# Fitting a minibinder to a cupin, side chain by side chain

The starting design is a 63-residue minibinder that lays two helices against the strands and loops of its target, a cupin domain-containing protein from Alphaproteobacteria. All structures and binding effects here come from computation, not measurement.

Target sequence: MTVAAKSEIQIDNDEVRVTEWRLPPGSATGHHTHGMDYVVVPMADGEMTIVAPDGTRSLAQLKTGRSYARKAGVQHDVRNESTAEIVFLEIELKA

Starting binder: SKKEEESQFRRAIAFLIAMAQVVPFPSEEAMKENAEDNFKDLFPLVDIDEAIKEAEKRLRSNS

In silico complex, binder last:
């Protein structure tokens, strides 16, 4: 049984939406499609497993304060297969 | 185009303002360093130094 990731919207205005994601060990976001360009800002060091729609798995290393950007259209399921809680902010850029 | 450049600038400012509100950076330089690689991918037409100056100006005006 997979524990669902937890999310909380911190800002939602005409320009951006900021969501805090908390992924306890063993949790997953579920497959989803990003409709906006976005930036991920890690709030704790950690390791995410990224599952593409074709099942391809990759690892992403999160370093506190080291952000990275992704373009609209990304589809994936984000999983925490580590022993530490994953926490990051997702800053979505509205058109 | 100038319209695309202006759109990217507006979005870059909004992004920087949001980051400043939710991420406790110890300095402007720390925020710039954090954002720098993302900036080129998302806002290739925007000078990050100009965007930071404008974002800081707006944050001062609102506080």
């Amino acid at each position: 049984m997979t524990v669902a990731a937890k999310s909380e919207i911190q800002i939602d205005n005409d320009e951006v939406r900021v969501t805090e994601w908390r992924l306890p060990p063993g949790s997953a976001t579920g497959h989803h499609t990003h409709g906006m360009d976005y930036v991920v800002v890690p709030m704790a060091d950690g390791e995410m497993t990224i599952v593409a729609p074709d099942g391809t798995r990759s690892l992403a290393q999160l370093k506190t304060g080291r952000s990275y950007a992704r373009k609209a259209g990304v589809q994936h399921d984000v999983r925490n297969e580590s022993t530490a809680e994953i926490v990051f902010l997702e800053i979505e850029l509205k058109a | 185009s100038k319209k695309e450049e202006e759109s990217q600038f507006r979005r870059a400012i909004a992004f920087l303002i949001a980051m400043a509100q939710v991420v406790p950076f110890p300095s402007e330089e720390a925020m710039k360093e954090n954002a720098e690689d993302n900036f080129k991918d998302l806002f290739p037409l925007v000078d990050i130094d100009e965007a930071i100056k404008e974002a800081e100006k707006r944050l001062r005006s609102n506080s």

The binder's first helix sets Phe15, Met19 and Val22 on a hydrophobic sheet that includes target Ile11, Val39, Leu89 and Ile91. Its second helix follows the target from Gly65 to Lys71, mixing hydrogen bonds with packing. Each mutant is built from and compared with the best design so far, called the current lead.

## 1. Arg11 to Asp, Asn34 to His

Q: Binder Arg11 hydrogen-bonds to the backbone of target Leu93 and Lys94, and binder Asn34 to target Gly65 and Ser67. What happens when they become Asp and His?

A: The pair is predicted to destabilize the complex greatly, and no reliable pose emerges. Lost hydrogen bonds may be responsible, but neither mutation is tested alone.

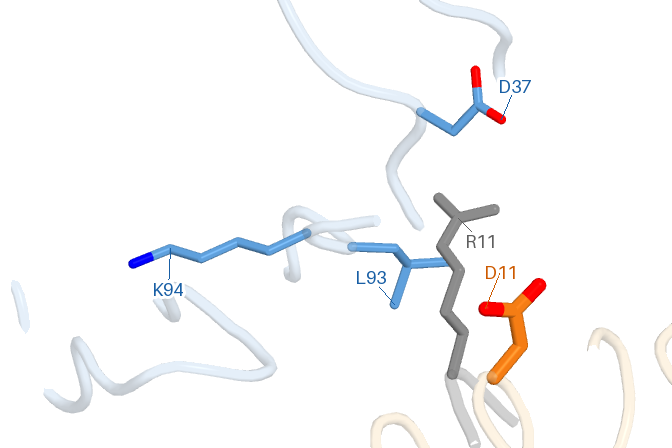
Arg11 to Asp beside target Asp37, Leu93 and Lys94, with the old side chain gray, the new one orange and target residues blue. Here and below, any dashes link polar atoms that lie close in one sampled model; the text follows the consensus of the predictions, so the two can differ.

## 2. Ala18 to Ile

Q: Binder Ala18, on the first helix, only grazes target Ile11, Val16 and Val18. How does the larger Ile fare?

A: It is inferior by the score, and the binder's placement becomes uncertain. Though the surroundings are hydrophobic, the gap may have room for little more than a methyl group.

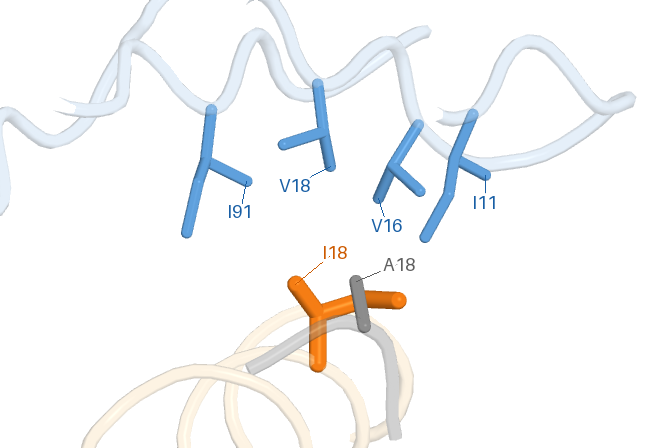
Ala18 to Ile among target Ile11, Val16, Val18 and Ile91.

## 3. Ala18 to Tyr, Asn38 to Gln

Q: Binder Asn38 packs and hydrogen-bonds along target Ser67, Tyr68 and Ala69. What if it lengthens to Gln while binder Ala18, near target Val16, becomes Tyr?

A: This mutant is far inferior by the score, with no dependable pose. The ring could crowd the sheet, and Gln could misplace the amide.

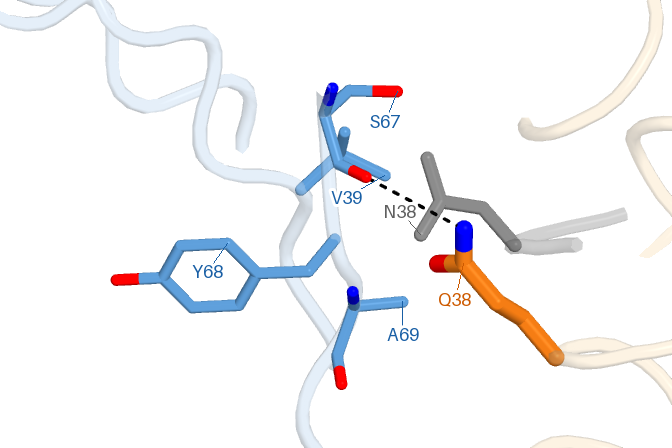
Asn38 to Gln near target Val39, Ser67, Tyr68 and Ala69.

## 4. Ala18 to Trp, Leu42 to Ala

Q: Binder Leu42 rests on target Asp37, Ala69 and Leu93. What comes of trimming it to Ala and replacing the binder's lightly engaged Ala18 with Trp?

A: Strong destabilization is predicted, leaving the pose unresolved. Plausibly one site is overfilled and the other hollowed out.

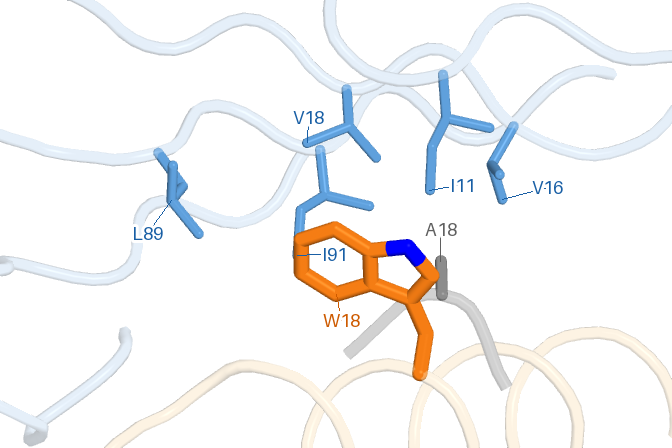
Ala18 to Trp among target Ile11, Val16, Val18, Leu89 and Ile91.

## 5. Asp41 to Thr, Phe43 to Leu

Q: The backbone of binder Asp41 hydrogen-bonds to target Lys71, and binder Phe43, in a loop, touches target Leu93. How do Thr and Leu compare?

A: They are predicted to stabilize the complex, and this mutant becomes the current lead. Thr41 trades the hydrogen bond for packing against target Ala69, while Leu43 still meets target Leu93. Threonine's methyl group may suit that nonpolar spot, though the credit cannot be divided.

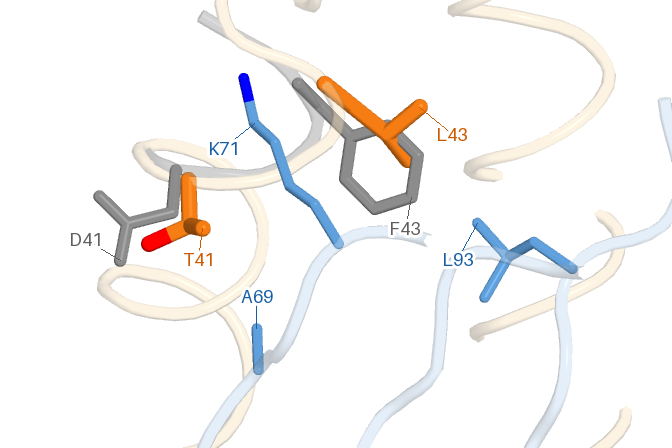
Asp41 to Thr and Phe43 to Leu with target Ala69, Lys71 and Leu93.

## 6. Phe15 to Gln, Ala18 to Phe

Q: Binder Phe15 covers target Val39, Ile91 and Leu93. What if it becomes Gln, and Phe instead replaces binder Ala18, beside target Val16?

A: By the score, the result is far inferior, and its pose is unreliable. A polar amide probably covers the hydrophobic patch poorly, and position 18 may again be crowded.

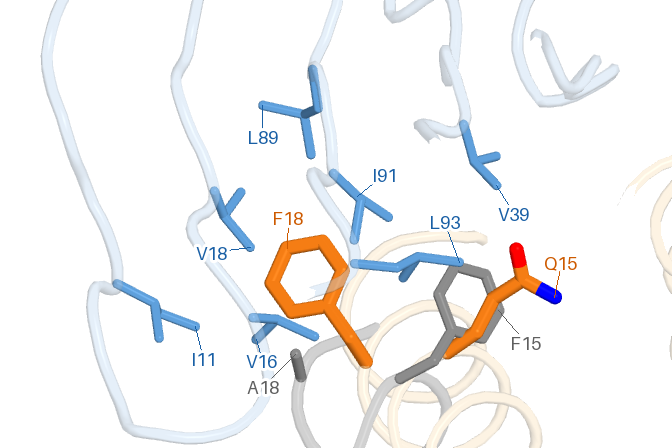
Phe15 to Gln and Ala18 to Phe facing target Ile11, Val16, Val39, Ile91 and Leu93.

## 7. Val22 to Tyr

Q: Binder Val22 ends the first helix against target Ile11, Val18 and Leu89. What does Tyr do there?

A: It is predicted to destabilize the complex sharply. The ring reaches target Gln10 but leaves target Val18, and binder Gln21 loses target Ile11. A compact side chain seems to nest better here.

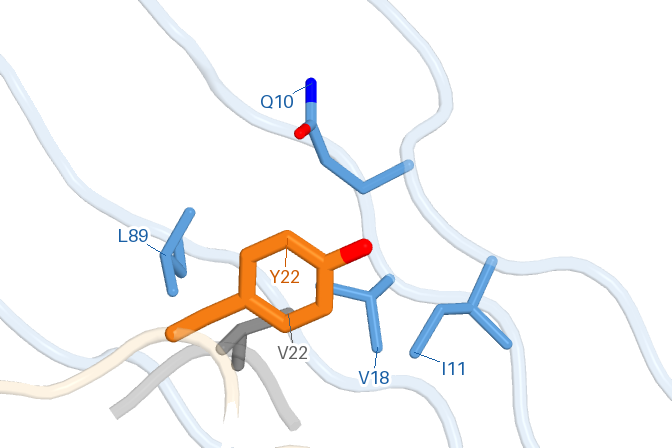
Val22 to Tyr with target Gln10, Ile11, Val18 and Leu89.

## 8. Asn34 to Arg, Asn38 to Trp

Q: In the current lead, Asn34 brushes target Gly65 and Ser67, while binder Asn38 touches target Val39 and hydrogen-bonds to target Ser67 and Ala69. What about Arg and Trp?

A: The combination is inferior by the score. Arg34 bonds to the backbone of target Gly65. Trp38 adds packing on target Tyr68 but drops the bond to target Ala69, which also loses contact with binder Thr41. The added bulk may unseat the second helix.

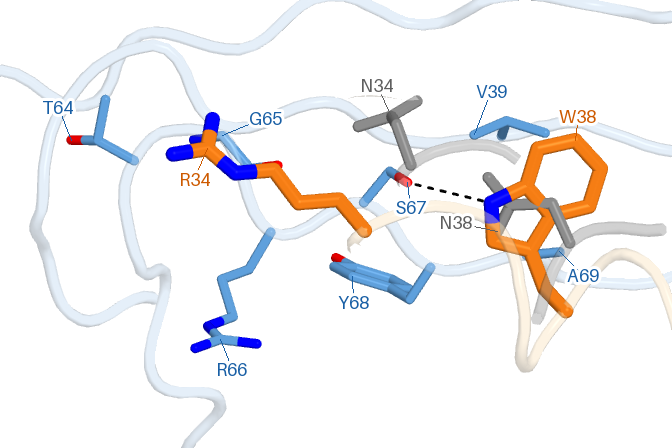
Asn34 to Arg and Asn38 to Trp along target Val39 and Thr64 through Ala69.

## 9. Arg10 to Lys, Leu42 to Ser

Q: Binder Arg10 forms a salt bridge with target Glu15, and binder Leu42 contacts target Asp37, Ala69, Lys71 and Leu93. What follows from Lys and Ser?

A: A large destabilization is predicted, without a trustworthy pose. Since Lys keeps the charge, lost leucine packing is the likelier cause, though it is not isolated.

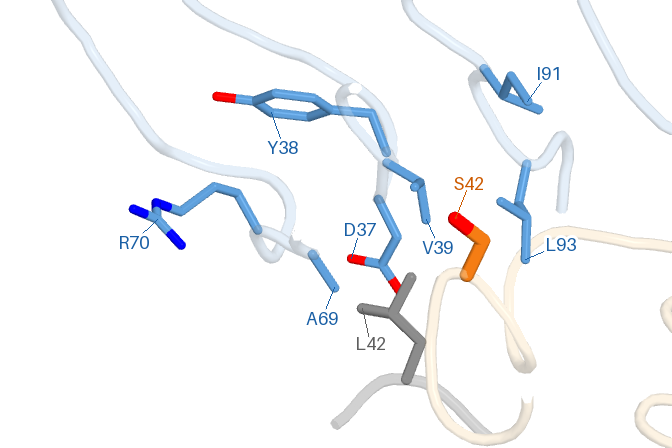
Leu42 to Ser, overlaid on the earlier design's pose, with target Asp37, Val39, Ala69 and Leu93.

## 10. Met19 to Leu, Leu43 to Phe

Q: Binder Met19 leans on target Val41, and binder Leu43 on target Leu93. What happens when the first becomes Leu and the second returns to Phe?

A: This mutant is far superior by the score and becomes the current lead. Leu19 spans target Val41 and Ile91, and Phe43 keeps target Leu93. Binder Arg11 gains a salt bridge to target Asp37 and contacts with target Leu93 and Ala95, while binder Arg10 releases target Glu15. Leucine may fit the sheet more snugly than flexible methionine, but either mutation could drive the gain.

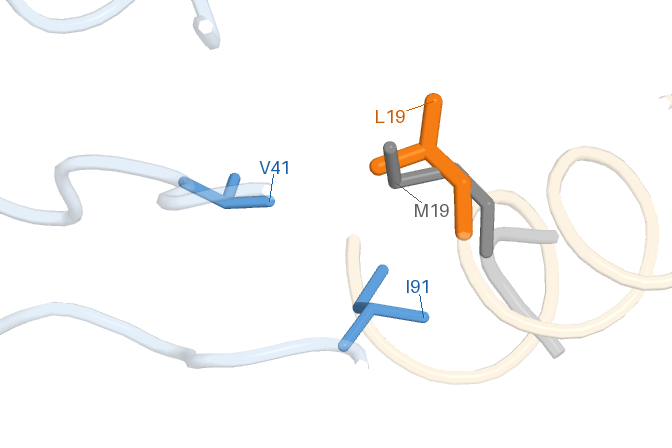
Met19 to Leu beside target Val41 and Ile91.

## 11. Glu36 to Lys, Asp37 to Glu

Q: Binder Glu36 and Asp37 both form salt bridges with target Arg66. What is the effect of reversing the first charge with Lys and extending the second with Glu?

A: Together they are predicted to destabilize the complex. Neither new residue holds a lasting target contact. Lys probably repels the arginine, and Glu may put its carboxylate out of position.

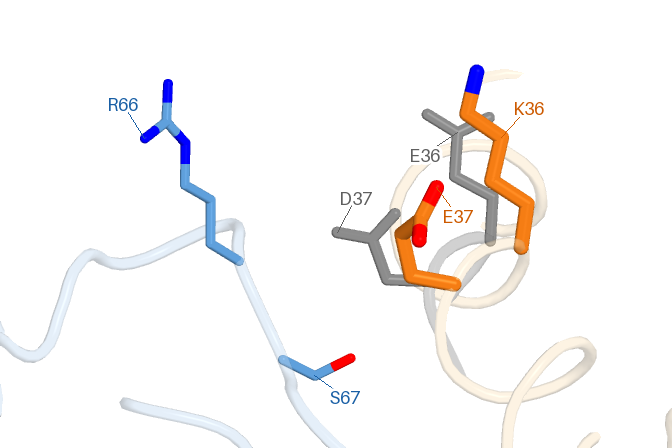
Glu36 to Lys and Asp37 to Glu near target Arg66 and Ser67.

## 12. Ala35 to Asn, Thr41 to Val

Q: Binder Ala35 skims target Ser67, and binder Thr41 sits against target Ala69. How do Asn and Val perform?

A: The mutant is far inferior by the score and cannot be placed with confidence. Asn may need too much room, or threonine's hydroxyl may matter, but the contacts do not settle it.

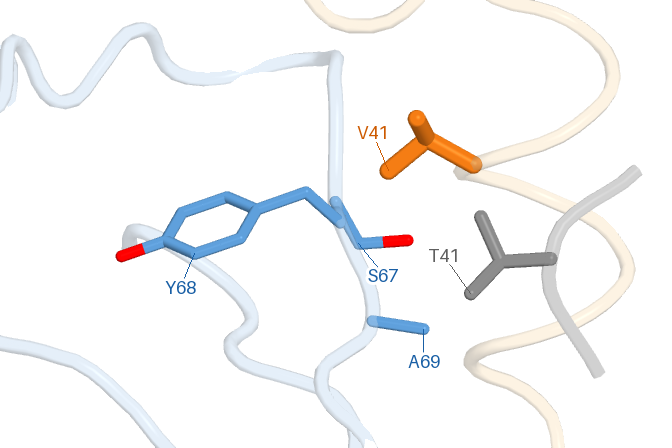
Thr41 to Val, overlaid on the earlier design's pose, with target Ser67, Tyr68 and Ala69.

## 13. Asn38 to Met

Q: Binder Asn38 now packs against target Val39, Tyr68 and Ala69, with hydrogen bonds to target Ser67 and Ala69. What does Met change?

A: It is predicted to destabilize the complex severely. Met contacts all these residues but makes neither hydrogen bond, and binder Arg11 loses its links to target Asp37, Leu93 and Ala95. The long side chain may shift the binder.

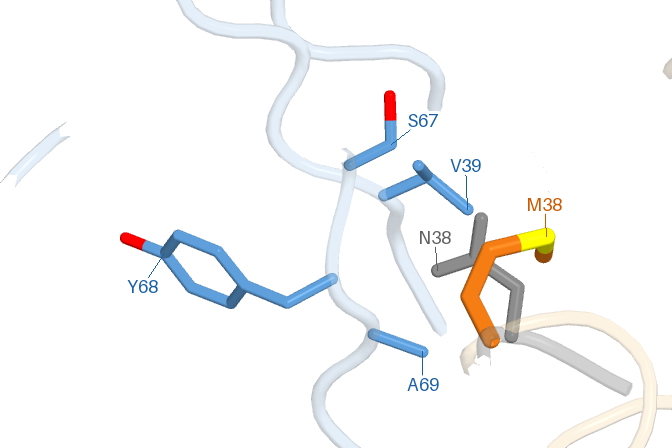
Asn38 to Met with target Val39, Ser67, Tyr68 and Ala69.

## 14. Phe15 to Val, Val23 to Ser

Q: Binder Phe15 lies on target Val39 and Ile91, while the binder's loop residue Val23 just reaches target Val41, Met43 and Leu89. What if they shrink to Val and Ser?

A: The score puts this mutant far below the current lead. Val15 touches only target Leu93, and Ser23 has no stable partner. Reduced hydrophobic coverage is the likely cost.

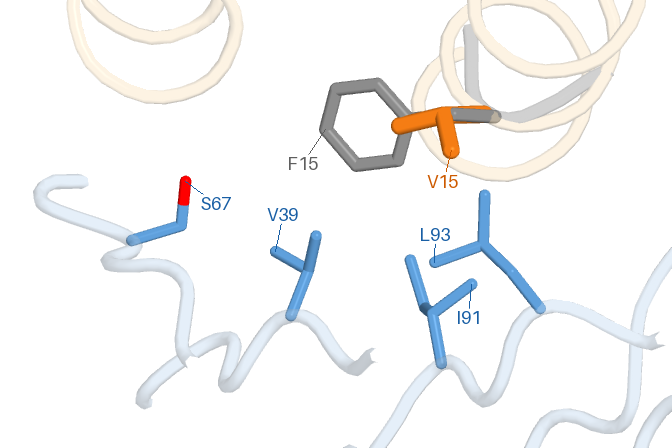
Phe15 to Val near target Val39, Ser67, Ile91 and Leu93.

## 15. Arg10 to Asp

Q: Binder Arg10 now makes only glancing contact with target Ala95. How does Asp compare?

A: It is far inferior by the score. Asp10 finds no steady partner, and the bridge from binder Glu36 to target Arg66 disappears. Local contacts do not explain so large an effect, though repulsion from target Glu15 is possible.

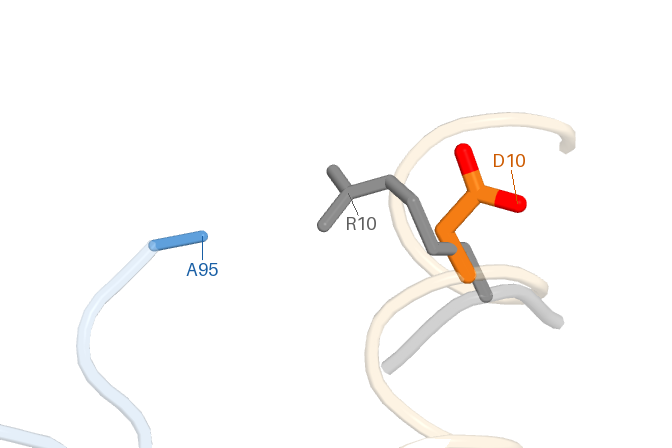
Arg10 to Asp near target Ala95.

## 16. Asn38 to Val

Q: Binder Asn38 still hydrogen-bonds to target Ser67 and Ala69. What happens with Val in its place?

A: Val is predicted to stabilize the complex and joins the current lead. Like Met, it packs against target Val39, Ser67, Tyr68 and Ala69 without those bonds. Shape probably separates them, with short, branched Val filling the site without pushing the helix away.

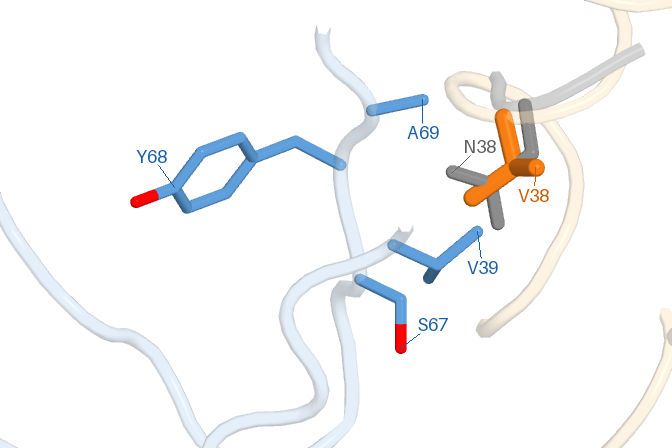
Asn38 to Val with target Val39, Ser67, Tyr68 and Ala69.

## 17. Asn34 to Arg

Q: Binder Asn34 touches target Gly65 and bonds to target Ser67 through both backbone and side chain. What does Arg do on its own?

A: This mutant is inferior by the score. The side-chain bond vanishes, as does the bridge between binder Glu36 and target Arg66. An added positive charge may disturb that pairing.

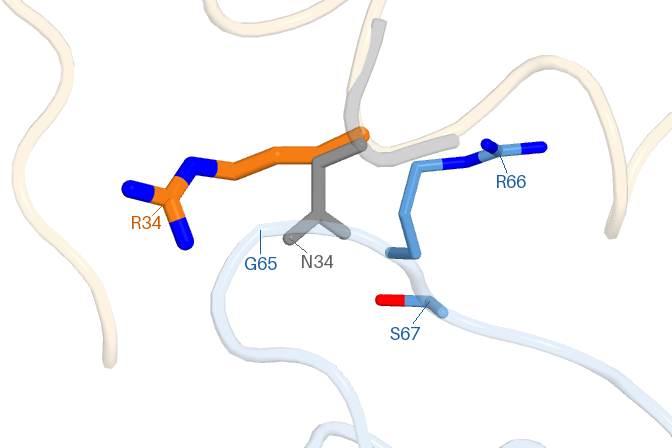
Asn34 to Arg beside target Gly65, Arg66 and Ser67.

## 18. Ala20 to Gly, Glu29 to Lys

Q: Binder Ala20 and Glu29, one on each helix, have no persistent target contact. What if they become Gly and Lys?

A: The score is essentially unchanged, and the current lead stays. Neither new residue engages the target, which probably explains the tolerance.

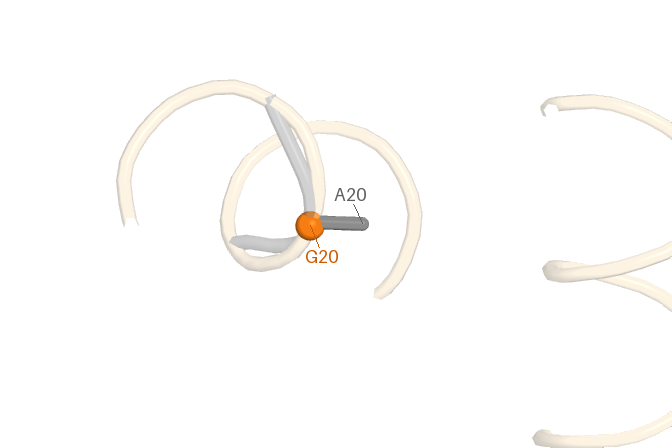
Ala20 to Gly, with no target residue close enough to draw.

## What this target wants

The best design overall is mutant 16, far superior to the start by the score and with a confidently predicted interface. It carries Met19 to Leu, Asn38 to Val and Asp41 to Thr.

Final binder: SKKEEESQFRRAIAFLIALAQVVPFPSEEAMKENAEDVFKTLFPLVDIDEAIKEAEKRLRSNS

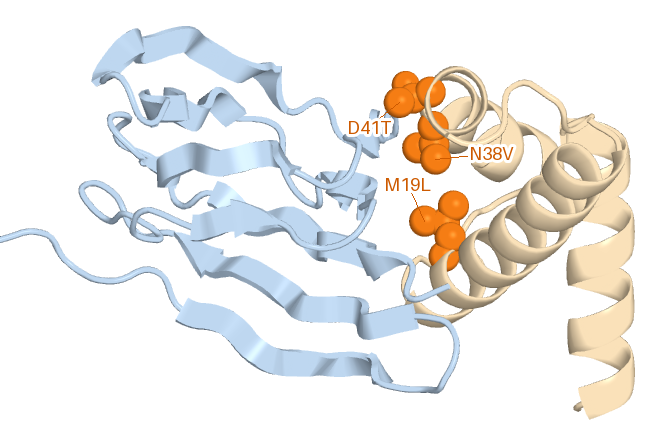
The final complex, with the target pale blue, the binder pale orange and side chains that differ from the start as orange spheres.

On the binder's first helix, the predictions favor hydrophobic side chains sized to the target's sheet: aromatic Phe15, medium Leu19, compact Val22 and tiny Ala18. They also favor arginine at binder positions 10 and 11, the latter pairing with target Asp37.

On the second helix, they favor short, branched Val38 and Thr41, plus Leu42, all gathered around target Ala69. Just beyond, binder Phe43 covers target Leu93. Polar contacts complete the modelled interface, with binder Asn34 bonding to target Ser67 and binder Glu36 and Asp37 meeting target Arg66.

The predictions disfavor extra bulk at binder positions 18 and 22, a long side chain at 38, Asp at 10 and Arg at 34. Smaller or polar residues at 15 and 42 also look costly, though that evidence comes only from paired mutations.